The target was the LexA repressor from Bacillota, or possibly one domain of it: MADNKSKQIFADNLRYYMNKNGKNGTNIIDDLNIKNSTFYNWLSAETYPRIDKIELLADYFGITKADLVEDKTETNKKSTGKEPVDLDKALSEEGMAMFDGQPLSEEYKRALLAMLNTMKDNGK

The starting binder was a nanobody (VHH) of 121 residues: EVQLVESGGGVVQPGGSLRLSCAASGFISRIHMVYWYRQAAGIERELIASITDSGYALYVDSVKGRFTISRDNSENTMYLQMNSLRAEDTGLYYCAAEAYDSSTGDYYQYWGQGTLVTVSS

Predicted starting complex, target first:
């Protein structure tokens, strides 16, 4: 049985992907043949969809079931505040590292990597 | 009958501000979702912002930080505050709402007729 937090997480994710895909509720209701009241109960976090409906929505948006049911806000907080960041990947040429709300230049990324490598070589 | 009526459009200089209003006429029990769309000449209507009945708002990247969607549930009125307007913001702005209509006992989508915003350089 889904608790109120799980219902709210699903509703938040559903609204996020609706906005990202430019879809309103009527688009989804019509495209997926969902009853109006069922869909709006999901959006208001009054009910939680069965797994087959979660799969249907995930396929519709081109995402995974996890994208709809997992707390993206808590995951982002944990990533920024509690879990280690792999600086090798973040400072790579493909990485998008930011400091103080601004992307780091490639020159700064390379300088930081060089400093970290120097510290590693000299560490105990 | 329930209708949405936009107002507040007009001509404004770049960097200026406008506040759009969207008033629901008629009686509806609950407006669940409110959307703002814009349509530039020759382009399909595109979603730019949405807000839930709990006040949770989302925006597309092109308007983030410049536009604010809000709603007054007690007046069935929805707003779009547009700041730092640019020439590319010129277009016809529509509100849409998805709501329960107590007169029929069902959920419907309602659209306004649009209000024109012109940002002249």

Residues are numbered sequentially along each chain, not by an antibody scheme. The site consisted of helical surfaces and a short loop, target G22 to N24. At that loop, binder L47 rested on target G22, while binder Y35, Y37, E98 and Q109 made hydrogen bonds to the target stretch from N24 to T26. Binder M33 and T52 lay against target R15, and binder L58 against target N19. Binder E98 and Y107 met target Y40, and binder H32 met target S44. Every structure and binding verdict here came from computation, not experiment.

The first variant, H32T+E98N, scored below the starting design. In CDR1, H32 had leaned on target S44. In CDR3, E98 had hydrogen-bonded to the backbone of target G25 and T26. Backbone NH groups at the start of a helix suit a carboxylate, and the shorter, neutral asparagine may have served them poorly. The variant could not be placed reliably on the target, however, so its contacts were unknown.

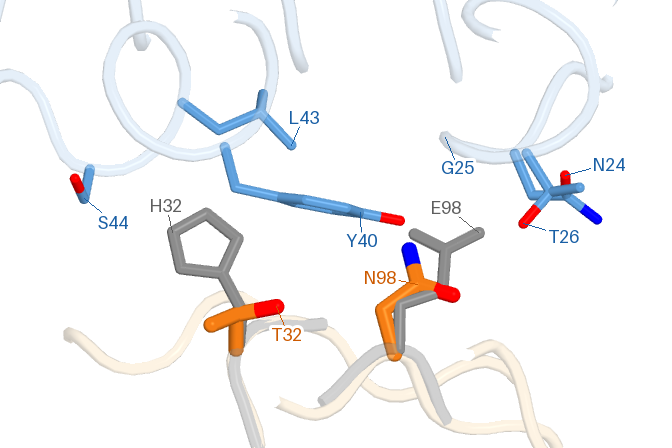
H32T and E98N are laid onto the earlier design's pose near target G25, T26, Y40 and S44, with old side chains gray, new ones orange and target residues blue. Throughout, dashed lines are the polar contacts of just the one model drawn; the description keeps to bonds found in a majority of the models.

L58V+Q109P was predicted to diminish binding relative to the start. L58 in CDR2 had touched target N19, and Q109 in CDR3 had hydrogen-bonded to target N24 and T26. Valine has less reach than leucine, while proline lacks a polar side chain and constrains the backbone. Either could have been costly, but no dependable pose emerged.

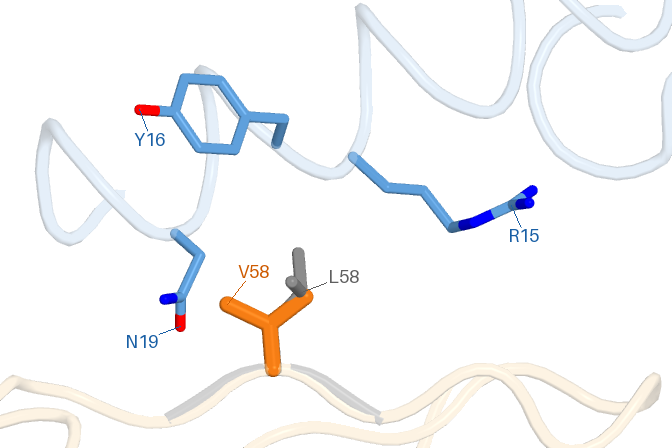
L58V is laid onto the earlier design's pose beside target R15, Y16 and N19.

With M33S+Y107F, the modelled interaction got weaker. M33 in CDR1 had lain along target R15, and Y107 in CDR3 against target Y40. Serine gives up most of methionine's nonpolar surface, whereas phenylalanine keeps tyrosine's ring and drops only its hydroxyl. The binding geometry was again uncertain, and the two effects could not be separated.

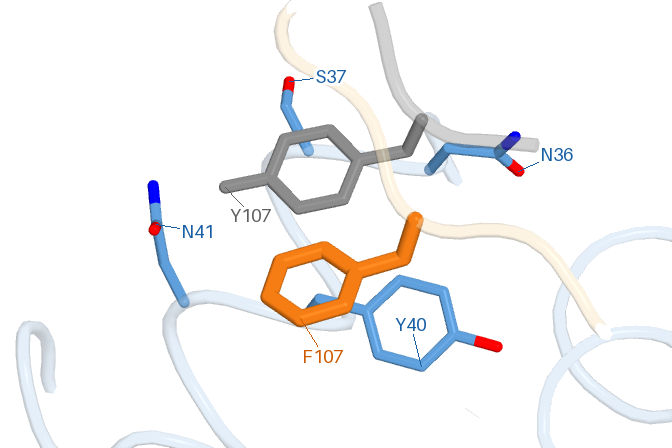
Y107F is shown with target N36, S37, Y40 and N41.

H32F+E98D scored about level with the start, which remained the current lead. F32 kept the contact with target S44 and also reached R15. D98, one carbon shorter than glutamate, held the backbone of target G25 and added a hydrogen bond to Y40, but lost T26. Binder R30 also came close to target R15, bringing two positive charges together. Gains and losses may have cancelled.

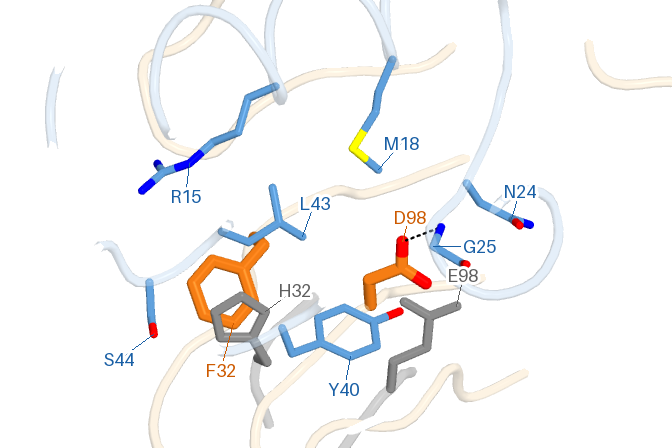
H32F and E98D are shown with target R15, G25, Y40 and S44.

L58R+E98Y scored below the current lead. It put a positive charge where leucine had met target N19, not far from target R15, and a bulky ring where glutamate had bonded to the target backbone. Repulsion and crowding were both plausible, though there was no trustworthy model of the complex in which to check them.

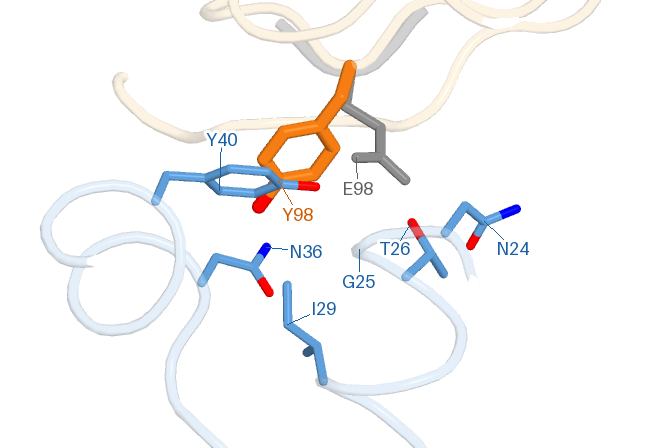
E98Y is laid onto the earlier design's pose near target G25, T26, N36 and Y40.

E98D alone was predicted to diminish binding, and it left the binder's placement unresolved. Because the charge was unchanged, glutamate's extra length probably mattered for reaching both target G25 and T26. The same mutation had broken even alongside H32F, which suggested that phenylalanine had offset its cost.

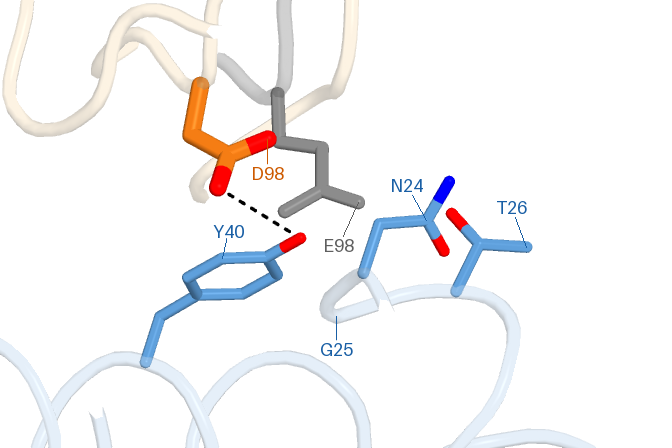
E98D is shown with target N24, G25, T26 and Y40.

H32V+Y56S scored far above the start and became the current lead. V32 rested against target L43 where histidine had touched S44, pairing two nonpolar side chains. In CDR2, Y56 had made no lasting contact, whereas S56 hydrogen-bonded to target R15. A small hydroxyl residue may have fitted beside the arginine where a large ring could not. Neither mutation was tested alone, and both were carried forward.

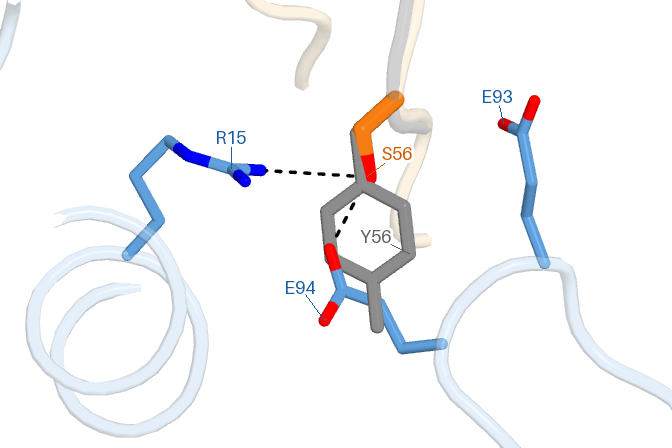
Y56S is shown with target R15, E93 and E94, with the old binder laid onto the new pose.

Adding G105D made the modelled interaction stronger, and the mutation was kept. Neither glycine nor aspartate at this CDR3 position touched the target consistently, so direct contacts did not explain the gain. Replacing a flexible glycine might have steadied the loop.

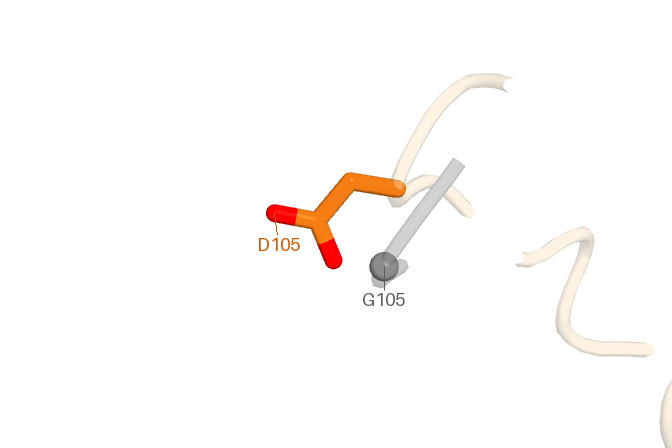
G105D is shown with no target residue close enough to be drawn.

S56T+L58F scored far below the new lead. T56 lost the hydrogen bond that serine had made to target R15. L58 had by now spanned target R15 and N19, but F58 lay on N19 and K20 instead. Binder S50 gained a hydrogen bond to target N19, while binder Y59 lost its backbone bond to that residue. Binder E98 also lost its packing on target G25, and binder D106 its bond to target N36. Such scattered changes suggested that extra bulk in CDR2 had shifted the whole binder.

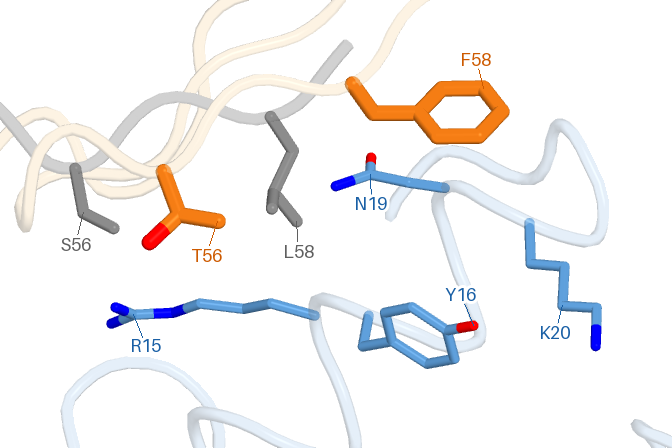
S56T and L58F are shown with target R15, Y16, N19 and K20.

Y59H+Y107F was predicted to diminish binding sharply. H59 in CDR2 preserved the backbone hydrogen bond to target N19. F107 still touched target N36 and Y40, but lost the contact with S37 and the hydrogen bond from its own backbone to N36. Removing a hydroxyl cannot directly delete a backbone bond, so the loop may have settled differently. A cost from Y59H could not be excluded.

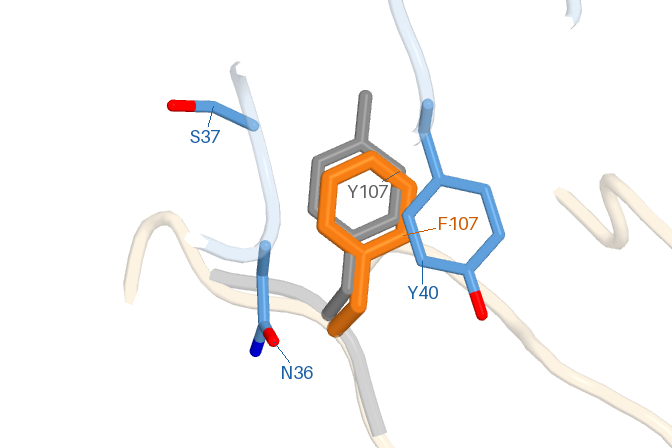
Y107F is shown beside target N36, S37 and Y40.

The modelled interaction got much weaker with L58Y+E98R. In the current lead, L58 lay across target R15 and N19, and E98 bonded to target Y40 as well as the G25 and T26 backbone. Arginine reverses the charge and offers hydrogen-bond donors where an acceptor seemed to be needed. That reading fitted the earlier substitutions of E98, although this variant gave no reliable pose and also enlarged position 58.

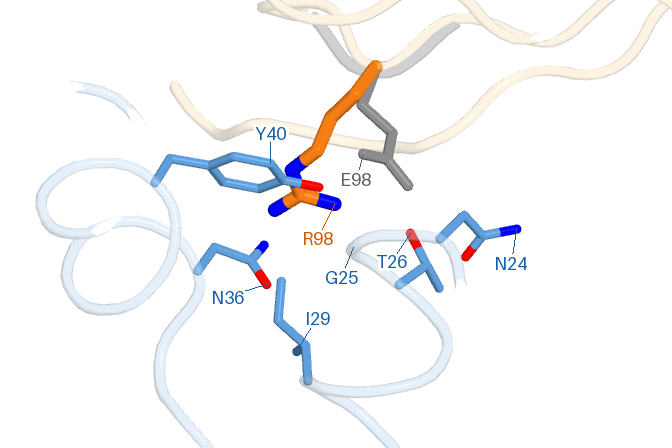
E98R is laid onto the earlier design's pose near target G25, T26, N36 and Y40.

V32F+D106Y was predicted to boost binding and became the current lead. In the preceding lead, V32 had only grazed target Y40, whereas F32 spread across Y40, L43 and S44, a largely nonpolar patch suited to an aromatic ring. In CDR3, Y106 lay against target N36 in place of aspartate's hydrogen bond. Binder S50 gained a bond to target R15, although binder E98 stopped packing against target G25, and binder Y107 against target N36 and S37. The result agreed with the earlier hint about F32, but the credit belonged to the pair.

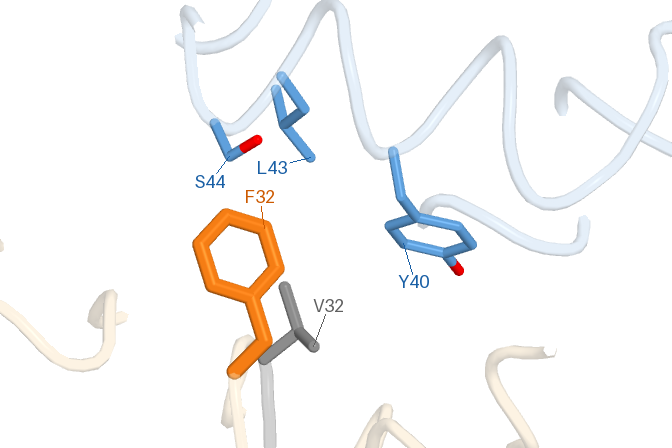
V32F is shown with target Y40, L43 and S44.

M33D+Y35H scored far below this lead. D33 formed a salt bridge with target R15, replacing methionine's packing against R15 and L43. Y35 in CDR1 had rested on target N24 and bonded to the G25 backbone, and the shorter histidine did neither. Binder L47 also left target G22, while binder S50 and the S56 backbone lost their bonds to target R15. One new charge pair apparently could not repay so many losses.

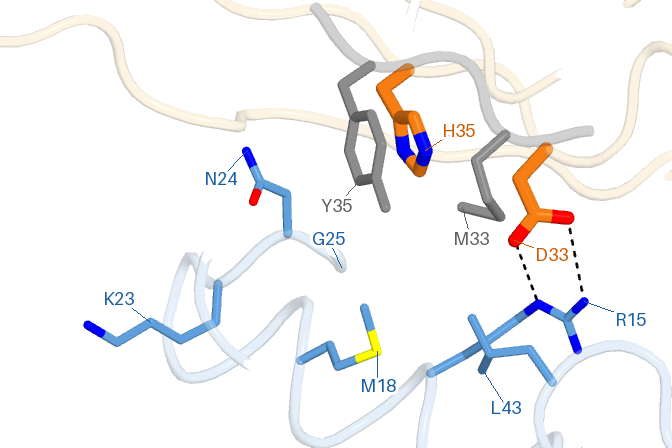
M33D and Y35H are shown with target R15, N24, G25 and L43.

With A57Q, the modelled interaction became far weaker. Both alanine and glutamine at this CDR2 position merely brushed target R15, and the only contact lost was between binder M33 and target L43. That hardly accounted for so large a drop. The longer side chain may have disturbed the loop carrying binder S56 and L58.

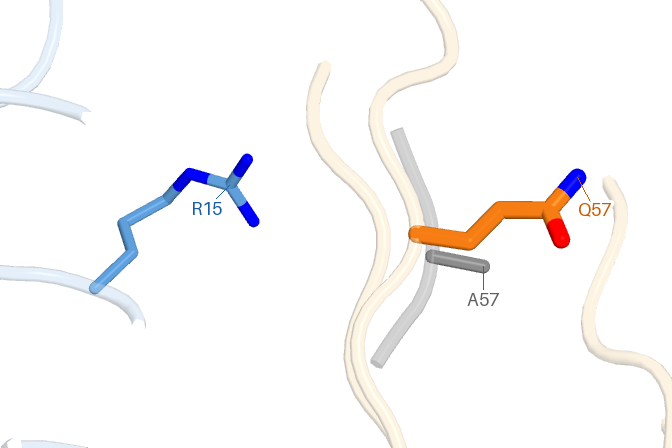
A57Q is shown beside target R15.

M33V+A57S scored below the current lead. The shorter, branched V33 reached neither target R15 nor L43, and S57 lost alanine's faint contact with R15. Lost methionine packing was a reasonable explanation, consistent with the serine and aspartate variants, but position 33 was never changed alone.

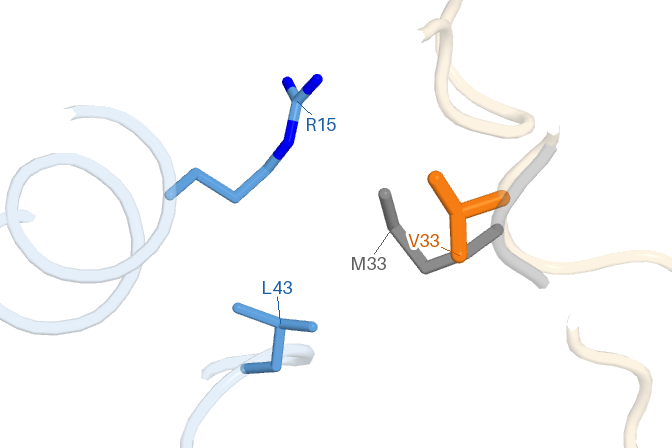
M33V is shown with target R15 and L43.

The best design overall carried H32F+Y56S+G105D+D106Y relative to the start and scored far above it, with a confidently predicted interface: EVQLVESGGGVVQPGGSLRLSCAASGFISRIFMVYWYRQAAGIERELIASITDSGSALYVDSVKGRFTISRDNSENTMYLQMNSLRAEDTGLYYCAAEAYDSSTDYYYQYWGQGTLVTVSS

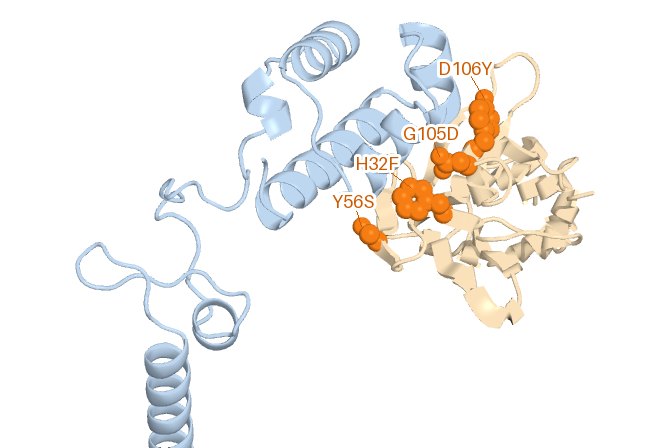
The whole final complex is shown with the target pale blue, the binder pale orange and the side chains that differ from the start as orange spheres.

Taken together, the predictions favored a binder that served three parts of this target. At target G22 to T26, they favored well-placed hydrogen-bonding groups on binder Y35, Y37, E98 and Q109, with L47 packed alongside. Glutamate at 98 had the most direct support, since even aspartate scored lower when tested alone. Y37 and L47 were never varied.

Around target R15 and N19, they favored a long nonpolar methionine at binder position 33, small polar residues at 50, 52 and 56, alanine at 57 and leucine at 58, with a backbone bond from Y59. Along target N36 to S44, they favored aromatic rings on binder F32, Y106 and Y107, and aspartate over glycine at nearby 105.

The predictions argued against shortening binder E98 or enlarging A57. On the less direct evidence of paired mutations, they also disfavored removing the negative charge at 98, adding bulk at 56 and 58, shortening M33 or Y35, putting proline at 109 and dropping the Y107 hydroxyl.